The target was a type I site-specific deoxyribonuclease from Cyanophyceae.

Target sequence: MDFVDQVRAFASTIPAKLGSIKTEEATKHFLIMPFIQQILGYDAFNPDEVMPEYDANVGASTNYKLDYAIFQNGQPAILIECKRYGTDFKNDREWSQLFAYFMATDARIGVLTDGVIYKFYADLERTNKMDKTPFLELNLLNLNESAIREFSKLTKSAFNVAEAITAASELKYVGGIKALLKKQVEEPKSEFVKYFFKELCPENNFVGQLKDEFTGYTQRAIKEFIREEIESLLDEATGRSKTKQETPIPTEPQTETELTTKQTDFSDEEKEGYYILKSILCQVVEPARITHKDTASYCNILLDGNSWRQIVRFYFNNSNSKKLEIFSLDTNGNKVSEKVSIDNVNEIYQYADKFKAIVSAYQQPQFSNKSAAIV

Starting minibinder sequence: SETPQDFMDEMAGRVRFILANTGPNKVLKEELENLIDYVEDIDADTPEMEAAKQLALRELRKAADMV

Modelled complex:
């Protein structure tokens, strides 16, 4: 079962529990401990992995203990502070308690949670000082698949502190820039509008009517850009890619030249096959990473546009003799291929496990393309 | 909606209709989220249709996040 599927299955069990959860202890028992055990993969009943009521002697009152500490290699790695389910996150008390423990240990990851919402903190701005804002937020009642994939780096099997901190930094700052860009959609800041004005009207002053006009132009341009990107997304998802954005205005005679190049064009059957590949592989990679490159003899389906990361080749030019060339690894890790005959493009689904396997192999950090002598 | 391709074409058509008939981004986001809920409730009776459903959900969620 894919990790995203595991999280969705876990999350589906939560709504039935919520009516019965009235206390912090019930929240910990029915929501947070199961999450630690089933999703994070740490043994919540082994004190060498998960210590409840963790005491790091923070030098303050003797009465405060952290709700959970997760250990890696005998050291605290992830600190968890819990709130009762349904508690408002606006109160900073639990954040301040987590902050104090974060500073008193070598842990680089802090978690504040009510069992449904999980807020993840790091020390990206200053080492050993927990950031004020989380780098990742997971809501089990409103799942975001990209957030789940980033969260998977905190599981027992995947946890690496340096990689987790690098990922946290990227999420925090990319997410922050995206939030700032979204604010410009409705109410662009004067400085943002002025950037475009200076580039387009360098001989004019950014005042009065011109300032107001360019504010309106900027608002409209951003809205149109977002809608064009959604249409591009749909074209990619359906295999109906348009060429207007990728090609300059044609200067060639349209009818004769286009007819003579049709054998190298992306045919309707190749487009359908490409869609089928994206639908199979969306469980293991982002669909936009699945690309195609046509040749006179076949359509090459690739990962990340990389000609050395072949997934399958479509030999569809002869409608009476359709073939797939399917790529896999042998027992020595060498890339091999096999050609199979098909009658119908829908037969591509029969090989779904092979396509998932080769794509998963390309994603491993130690993979090298042994069919290419790069050195 | 007989094949996975027909299903994906229908979903793309529904999004294009939403794009053409919504002005405010708040309304656009709400309509995309409503379409996501609709697709989530579809029972896919074959592995091929399940794969198409999951691709559609992935792309619709990305579109809603853009807004």
């Amino acid at each position: 079962m894919d990790f995203v599927d595991q999280v969705r299955a876990f999350a589906s069990t939560i709504p039935a529990k919520l009516g019965s959860i009235k206390t912090e202890e019930a929240t910990k028992h029915f929501l947070i401990m199961p999450f630690i055990q089933q999703i994070l993969g740490y043994d919540a009943f082994n004190p060498d992995e998960v210590m409840p009521e963790y005491d790091a002697n923070v030098g303050a009152s003797t009465n405060y203990k952290l709700d959970y500490a997760i250990f890696q290699n005998g050291q605290p790695a992830i600190l968890i502070e819990c709130k009762r389910y349904g508690t408002d996150f606006k109160n900073d008390r639990e954040w301040s308690q987590l902050f104090a423990y974060f500073m008193a240990t070598d842990a680089r990851i802090g978690v504040l949670t009510d069992g449904v919402i999980y807020k993840f903190y790091a020390d990206l701005e200053r080492t050993n000082k927990m950031d004020k804002t989380p780098f990742l937020e997971l809501n089990l009642l409103n799942l975001n698949e990209s957030a789940i994939r980033e969260f998977s780096k905190l599981t027992k099997s995947a946890f690496n502190v340096a990689e987790a901190i690098t990922a946290a930094s990227e999420l925090k700052y990319v997410g922050g820039i995206k939030a700032l860009l979204k604010k410009q959609v409705e109410e662009p800041k004067s400085e943002f509008v002025k950037y475009f004005f200076k580039e387009l009207c360098p001989e004019n002053n950014f005042v009065g009517q011109l300032k107001d006009e360019f504010t309106g132009y900027t608002q409209r341009a951003i809205k149109e850009f977002i809608r064009e990107e959604i249409e591009s997304l749909l074209d990619e998802a359906t295999g109906r890619s348009k060429t207007k954005q990728e090609t300059p205005i044609p200067t060639e005679p349209q009818t004769e030249t286009e007819l003579t190049t049709k054998q190298t064009d992306f045919s309707d059957e190749e487009k359908e096959g490409y869609y089928i590949l994206k639908s199979i592989l969306c469980q293991v990679v982002e669909p936009a990473r699945i690309t195609h490159k046509d040749t006179a003899s076949y359509c090459n389906i690739l990962l990340d546009g990389n000609s050395w990361r072949q997934i399958v080749r479509f030999y569809f030019n002869n409608s009476n003799s359709k073939k797939l060339e399917i790529f896999s690894l042998d027992t020595n890790g060498n890339k091999v291929s096999e050609k199979v005959s098909i009658d119908n493009v829908n037969e591509i689904y029969q090989y779904a496990d092979k396509f998932k396997a080769i794509v998963s192999a390309y994603q491993q950090p130690q993979f090298s393309n042994k069919s290419a002598a790069i050195v | 909606s007989e094949t996975p391709q027909d299903f994906m074409d229908e979903m793309a058509g529904r999004v294009r209709f939403i794009l053409a008939n919504t002005g405010p981004n708040k309304v656009l986001k709400e309509e995309l989220e409503n379409l996501i809920d609709y697709v989530e409730d579809i029972d896919a009776d074959t592995p091929e249709m399940e794969a198409a459903k999951q691709l559609a959900l992935r792309e619709l969620r990305k579109a809603a996040d853009m807004v």

All structures and binding outcomes described here were predicted by computation, and none was measured.

## Step 1: E31R

The first edit modeled was E31R, and it appeared to impair binding relative to the starting design, which served as the baseline. In binder helix 2, E31 had made no consistent contact with the target, and with arginine there the binder could not be placed reliably. The edit reversed a charge, but the contacts did not explain the loss. E31 was retained.

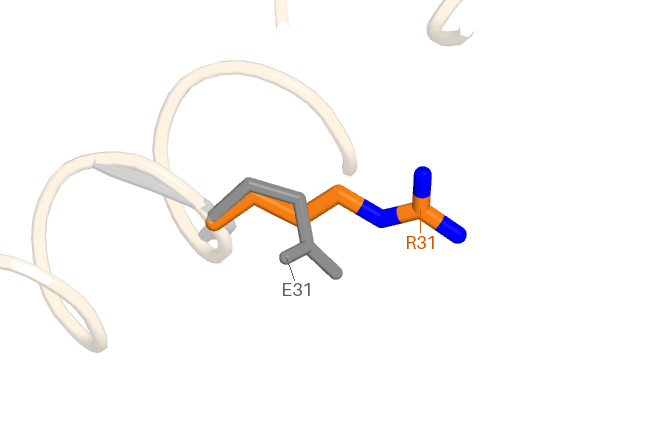
E31R is overlaid on the baseline pose, with the old side chain gray and the new one orange; target residues, blue in the close-ups, are too distant to appear here. Only one of the repeated predictions is pictured each time, with dashes for its possible hydrogen bonds; the text goes by what most predictions agree on, which may be fewer bonds.

## Step 2: V15E, R16A and L19E

The predicted outcome for V15E, R16A and L19E together, compared with the baseline, was a loss. All three positions lay in binder helix 1. V15 and R16 had rested against target L234, and R16 had formed a salt bridge with target D235. L19 had lain against target I230 and E231, with a backbone hydrogen bond to target R227.

The variant had no dependable binding pose. Placing two carboxylates near a hydrophobic, partly acidic surface while removing a salt bridge was probably unfavorable, although no single edit could be blamed. None was kept.

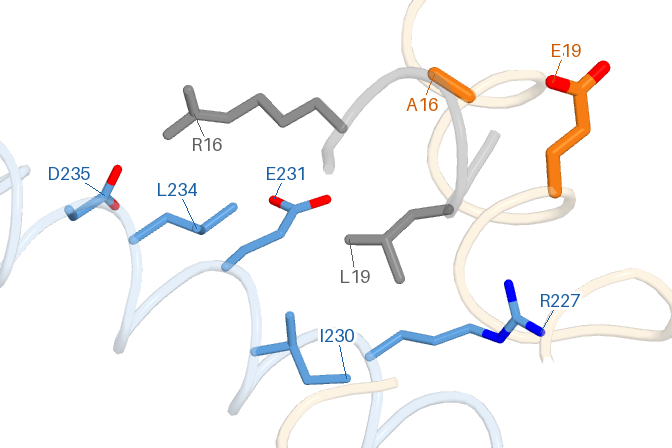
R16A and L19E are overlaid on the baseline pose beside target R227, I230, E231, L234 and D235.

## Step 3: G23D, E59T and M66L

Owing to G23D, E59T and M66L, the complex was predicted to strengthen. In a binder loop, D23 preserved the backbone hydrogen bond that glycine had made to target R227 and added a salt bridge with target K223. In helix 3, E59 had touched target A237, whereas T59 also reached L233, a nonpolar neighbor that may have suited the smaller, uncharged side chain. M66 had contacted target E229, I230 and L233, of which L66 kept only E229.

The binder also shifted, bringing its M11 against target L234 and its R16 against target E231. The individual contributions could not be separated, and all three edits entered the baseline.

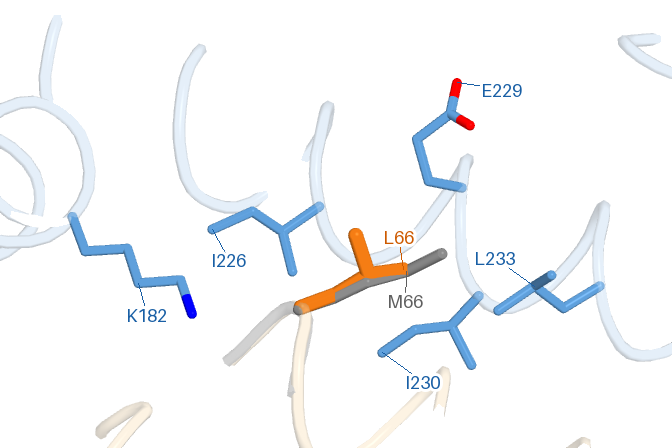
M66L is shown with the old binder overlaid on the new pose, near target K182, I226, E229, I230 and L233.

## Step 4: L55F

Predicted affinity following L55F turned out much lower than that of the baseline. In binder helix 3, L55 had only grazed target A237, and the phenylalanine variant could not be positioned with confidence. The bulkier, rigid ring may have fitted poorly against the target or within the binder itself, since so light a contact did not account for so large a loss. Leucine stayed.

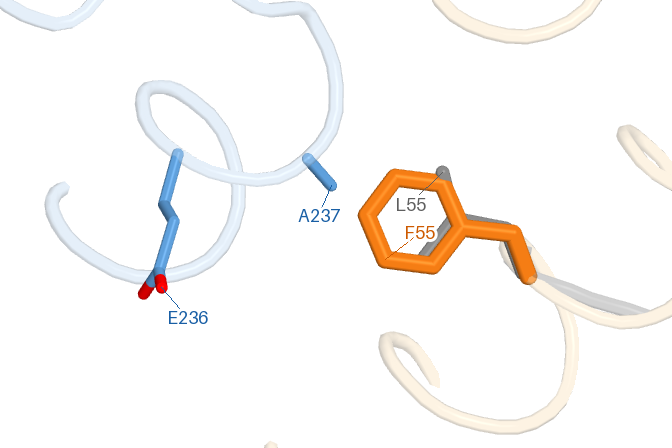
L55F is overlaid on the baseline pose beside target E236 and A237.

## Step 5: M8R

Following M8R, computed affinity for the target decreased sharply relative to the baseline. M8, in binder helix 1, had sat against target A237, and no reliable complex emerged with arginine. The methyl group of alanine offers nothing to compensate a charge, so the site probably suited a flexible, nonpolar side chain better. The edit was dropped.

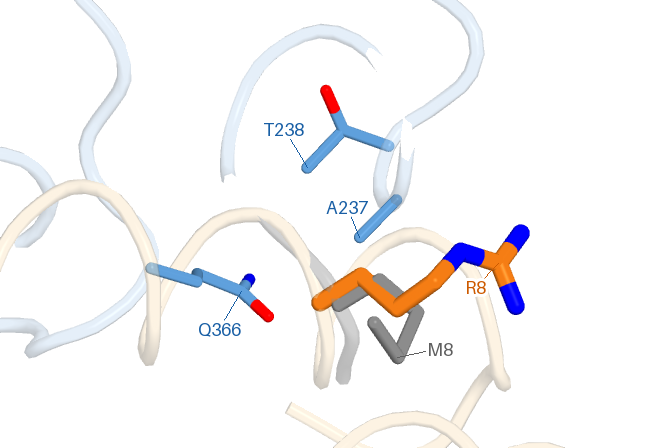
M8R is overlaid on the baseline pose near target A237, T238 and Q366.

## Step 6: R16V

The prediction was that R16V would make binding much weaker than in the baseline. R16, in binder helix 1, had lain along target E231 and L234 while forming salt bridges with E231 and D235. The valine variant had no trustworthy pose.

Arginine combines a long aliphatic stem with a positive tip, and valine offers neither that reach nor that charge. Losing both was a likely cause, consistent with the loss in step 2, which had included R16A. R16 was retained.

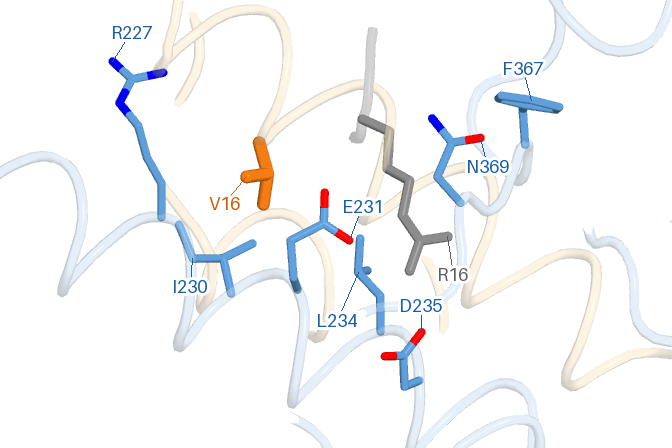
R16V is overlaid on the baseline pose among target residues including E231, L234 and D235.

## Step 7: M8F

The edit modeled here was M8F, and it appeared to impair binding severely relative to the baseline. Methionine's contact with target A237 gave way to an uncertain placement of the whole binder. Because phenylalanine is also nonpolar, hydrophobicity alone seemed insufficient at this helix 1 position. Together with M8R, the result suggested a need for methionine's slim, adaptable shape, and M8 stayed.

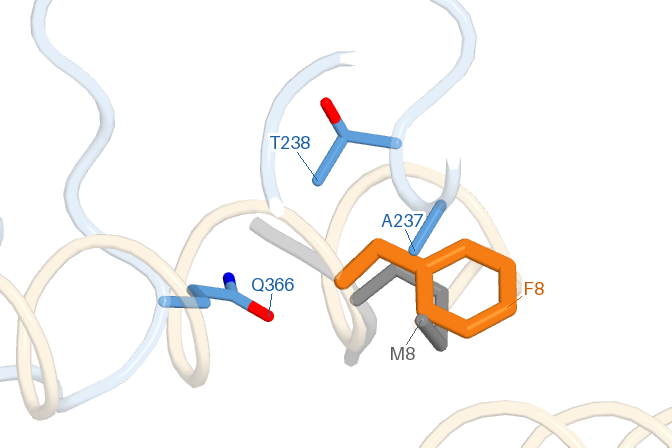
M8F is overlaid on the baseline pose near target A237, T238 and Q366.

## Step 8: D6H

Against the baseline, the computed binding outcome for D6H was a loss. Neither aspartate nor histidine at this position in binder helix 1 held a persistent contact with the target. The binder moved, but its contacts gave no clear reason for the decline. The edit was not carried forward.

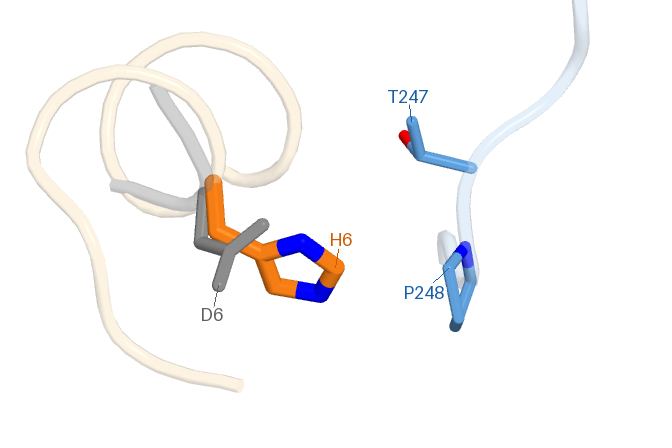
D6H is shown with the old binder overlaid on the new pose, near target T247 and P248.

## Step 9: R14F

With R14F, the modeled complex weakened relative to the baseline. R14, in binder helix 1, had merely brushed target F367, and the variant could not be placed reliably. Aromatic rings can pair favorably, but nothing indicated such a pairing here. Arginine's charge or flexibility may have mattered, though its marginal contact left the cause unclear. R14 was kept.

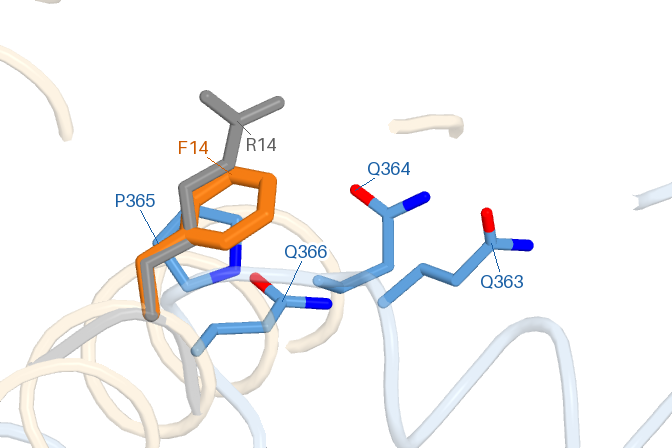
R14F is overlaid on the baseline pose beside target Q363, Q364, P365 and Q366.

## Step 10: D9Q

Expected affinity after D9Q turned out lower than the baseline's. D9, in binder helix 1, had formed a salt bridge with target R240. In a shifted pose, Q9 instead leaned against target T238 and W308, and binder R16 came close to the similarly positive target R240. The new contacts apparently did not make up for exchanging an attraction for a repulsion, and D9 remained.

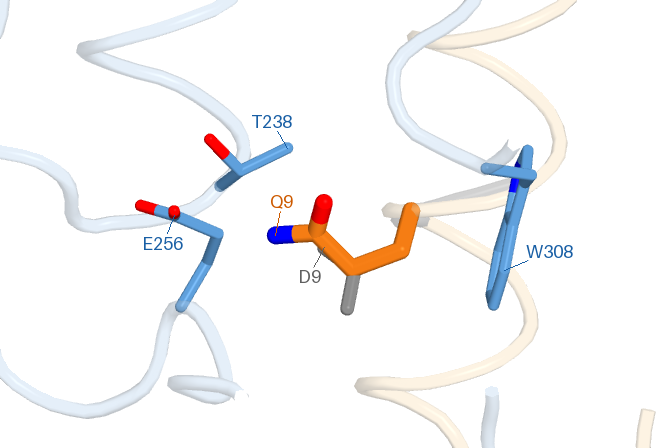
D9Q is shown with the old binder overlaid on the new pose, near target T238, E256 and W308.

## Step 11: N25D

Following N25D, predicted affinity increased greatly over the baseline. In binder helix 2, N25 had made glancing contacts with target V185, E186, I226 and R227, whereas D25 had no consistent partner in this model.

The new contacts arose elsewhere as the binder repositioned. Its R14 settled against target F367, its Y38 made a backbone hydrogen bond with target K335, and its D41 formed a salt bridge with target R313. The added negative charge may therefore have helped by favoring a different overall placement. N25D joined the baseline.

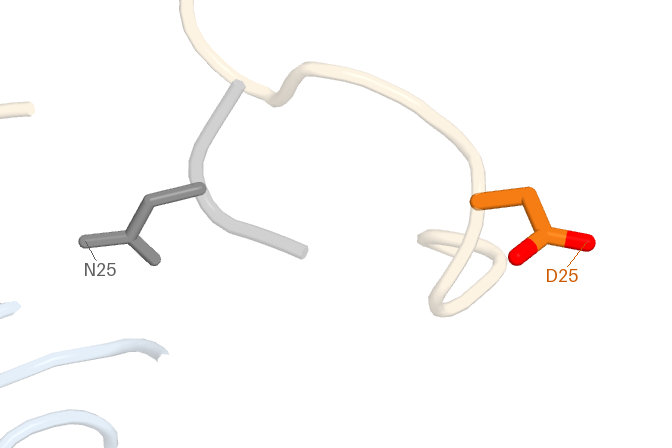
N25D is shown with the old binder overlaid on the new pose and no target residue near enough to be drawn.

## Step 12: E31R

On this prediction, E31R made binding stronger than in the updated baseline. E31, in binder helix 2, still had no regular target partner, while R31 lightly touched target N332. Elsewhere, binder E2 gained a contact with target S307, and binder D41 was no longer close to the negative charge of target E325. These indirect changes may have supplied the benefit.

The same edit had been unfavorable in step 1, so its effect evidently depended on the edits accepted in between. This time it was kept.

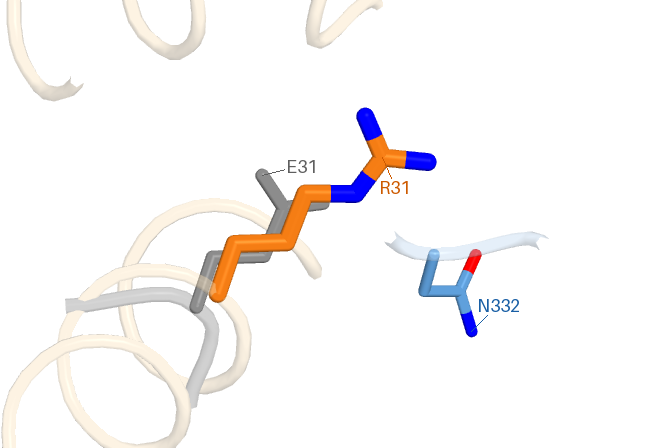
E31R is shown beside target N332.

## Step 13: P4V

When P4V was modeled, it appeared to impair binding greatly relative to the baseline. P4, near the beginning of binder helix 1, had rested against target I249, and the valine variant gave no dependable pose. Both residues are nonpolar, so proline's ring shape or its restraint on the backbone was probably what mattered. Proline was retained.

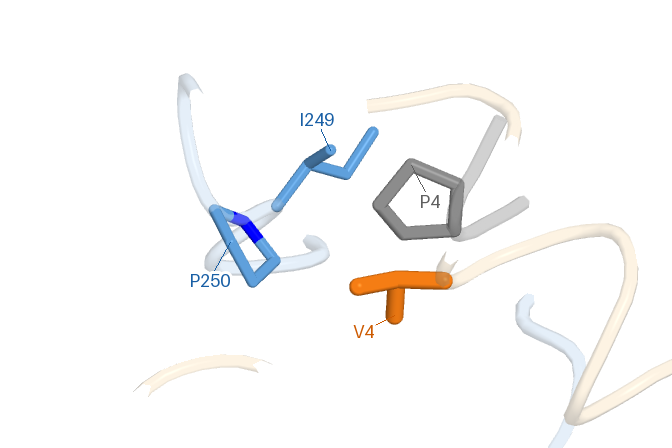
P4V is shown beside target I249 and P250.

## The resulting design

The best design was the baseline reached in step 12. It carried G23D, N25D, E31R, E59T and M66L, and was predicted to bind far better than the starting design, with a confidently modeled interface.

Final sequence: SETPQDFMDEMAGRVRFILANTDPDKVLKERLENLIDYVEDIDADTPEMEAAKQLALRTLRKAADLV

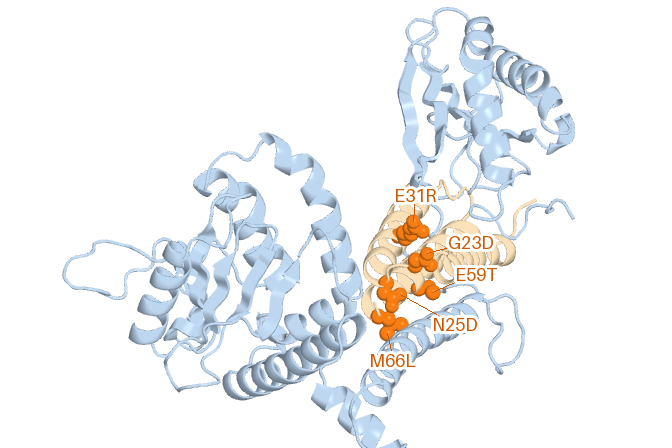
The whole final complex is shown with the target pale blue, the binder pale orange and the side chains that differ from the start as orange spheres.

## What the target favored

The predictions favored a nonpolar binder face against the target helix bearing I230, L233, L234 and A237. Binder M8, M11, A12, V15 and L19 supplied it from helix 1, and T59, A63 and L66 from helix 3. Binder P4 and L55 met target I249 and P250, respectively, while binder F7, M11, Y38, V39 and I42 gathered around target W308, a cluster that no edit tested directly.

Complementary charges bordered these surfaces. The best supported were a long, positive side chain at binder position 16, facing target E231 and D235, and an acidic one at position 9, facing target R240. Aspartate was strongly favored at binder position 25 and paired with target R227 in the final model, although the earlier bridge from binder D23 to target K223 did not persist. Arginine was preferred to phenylalanine at binder position 14, where it finally lay against target W308 and F367, but helped at position 31 only once other edits were present.

The predictions argued against aromatic rings at binder positions 8 and 55, arginine at 8, valine at 4, histidine at 6, and removal of the charge at 9 or 16. Acidic residues at 15 and 19 were also disfavored, though tested only in combination with R16A. Overall, the models favored closely fitting nonpolar side chains flanked by well-matched salt bridges.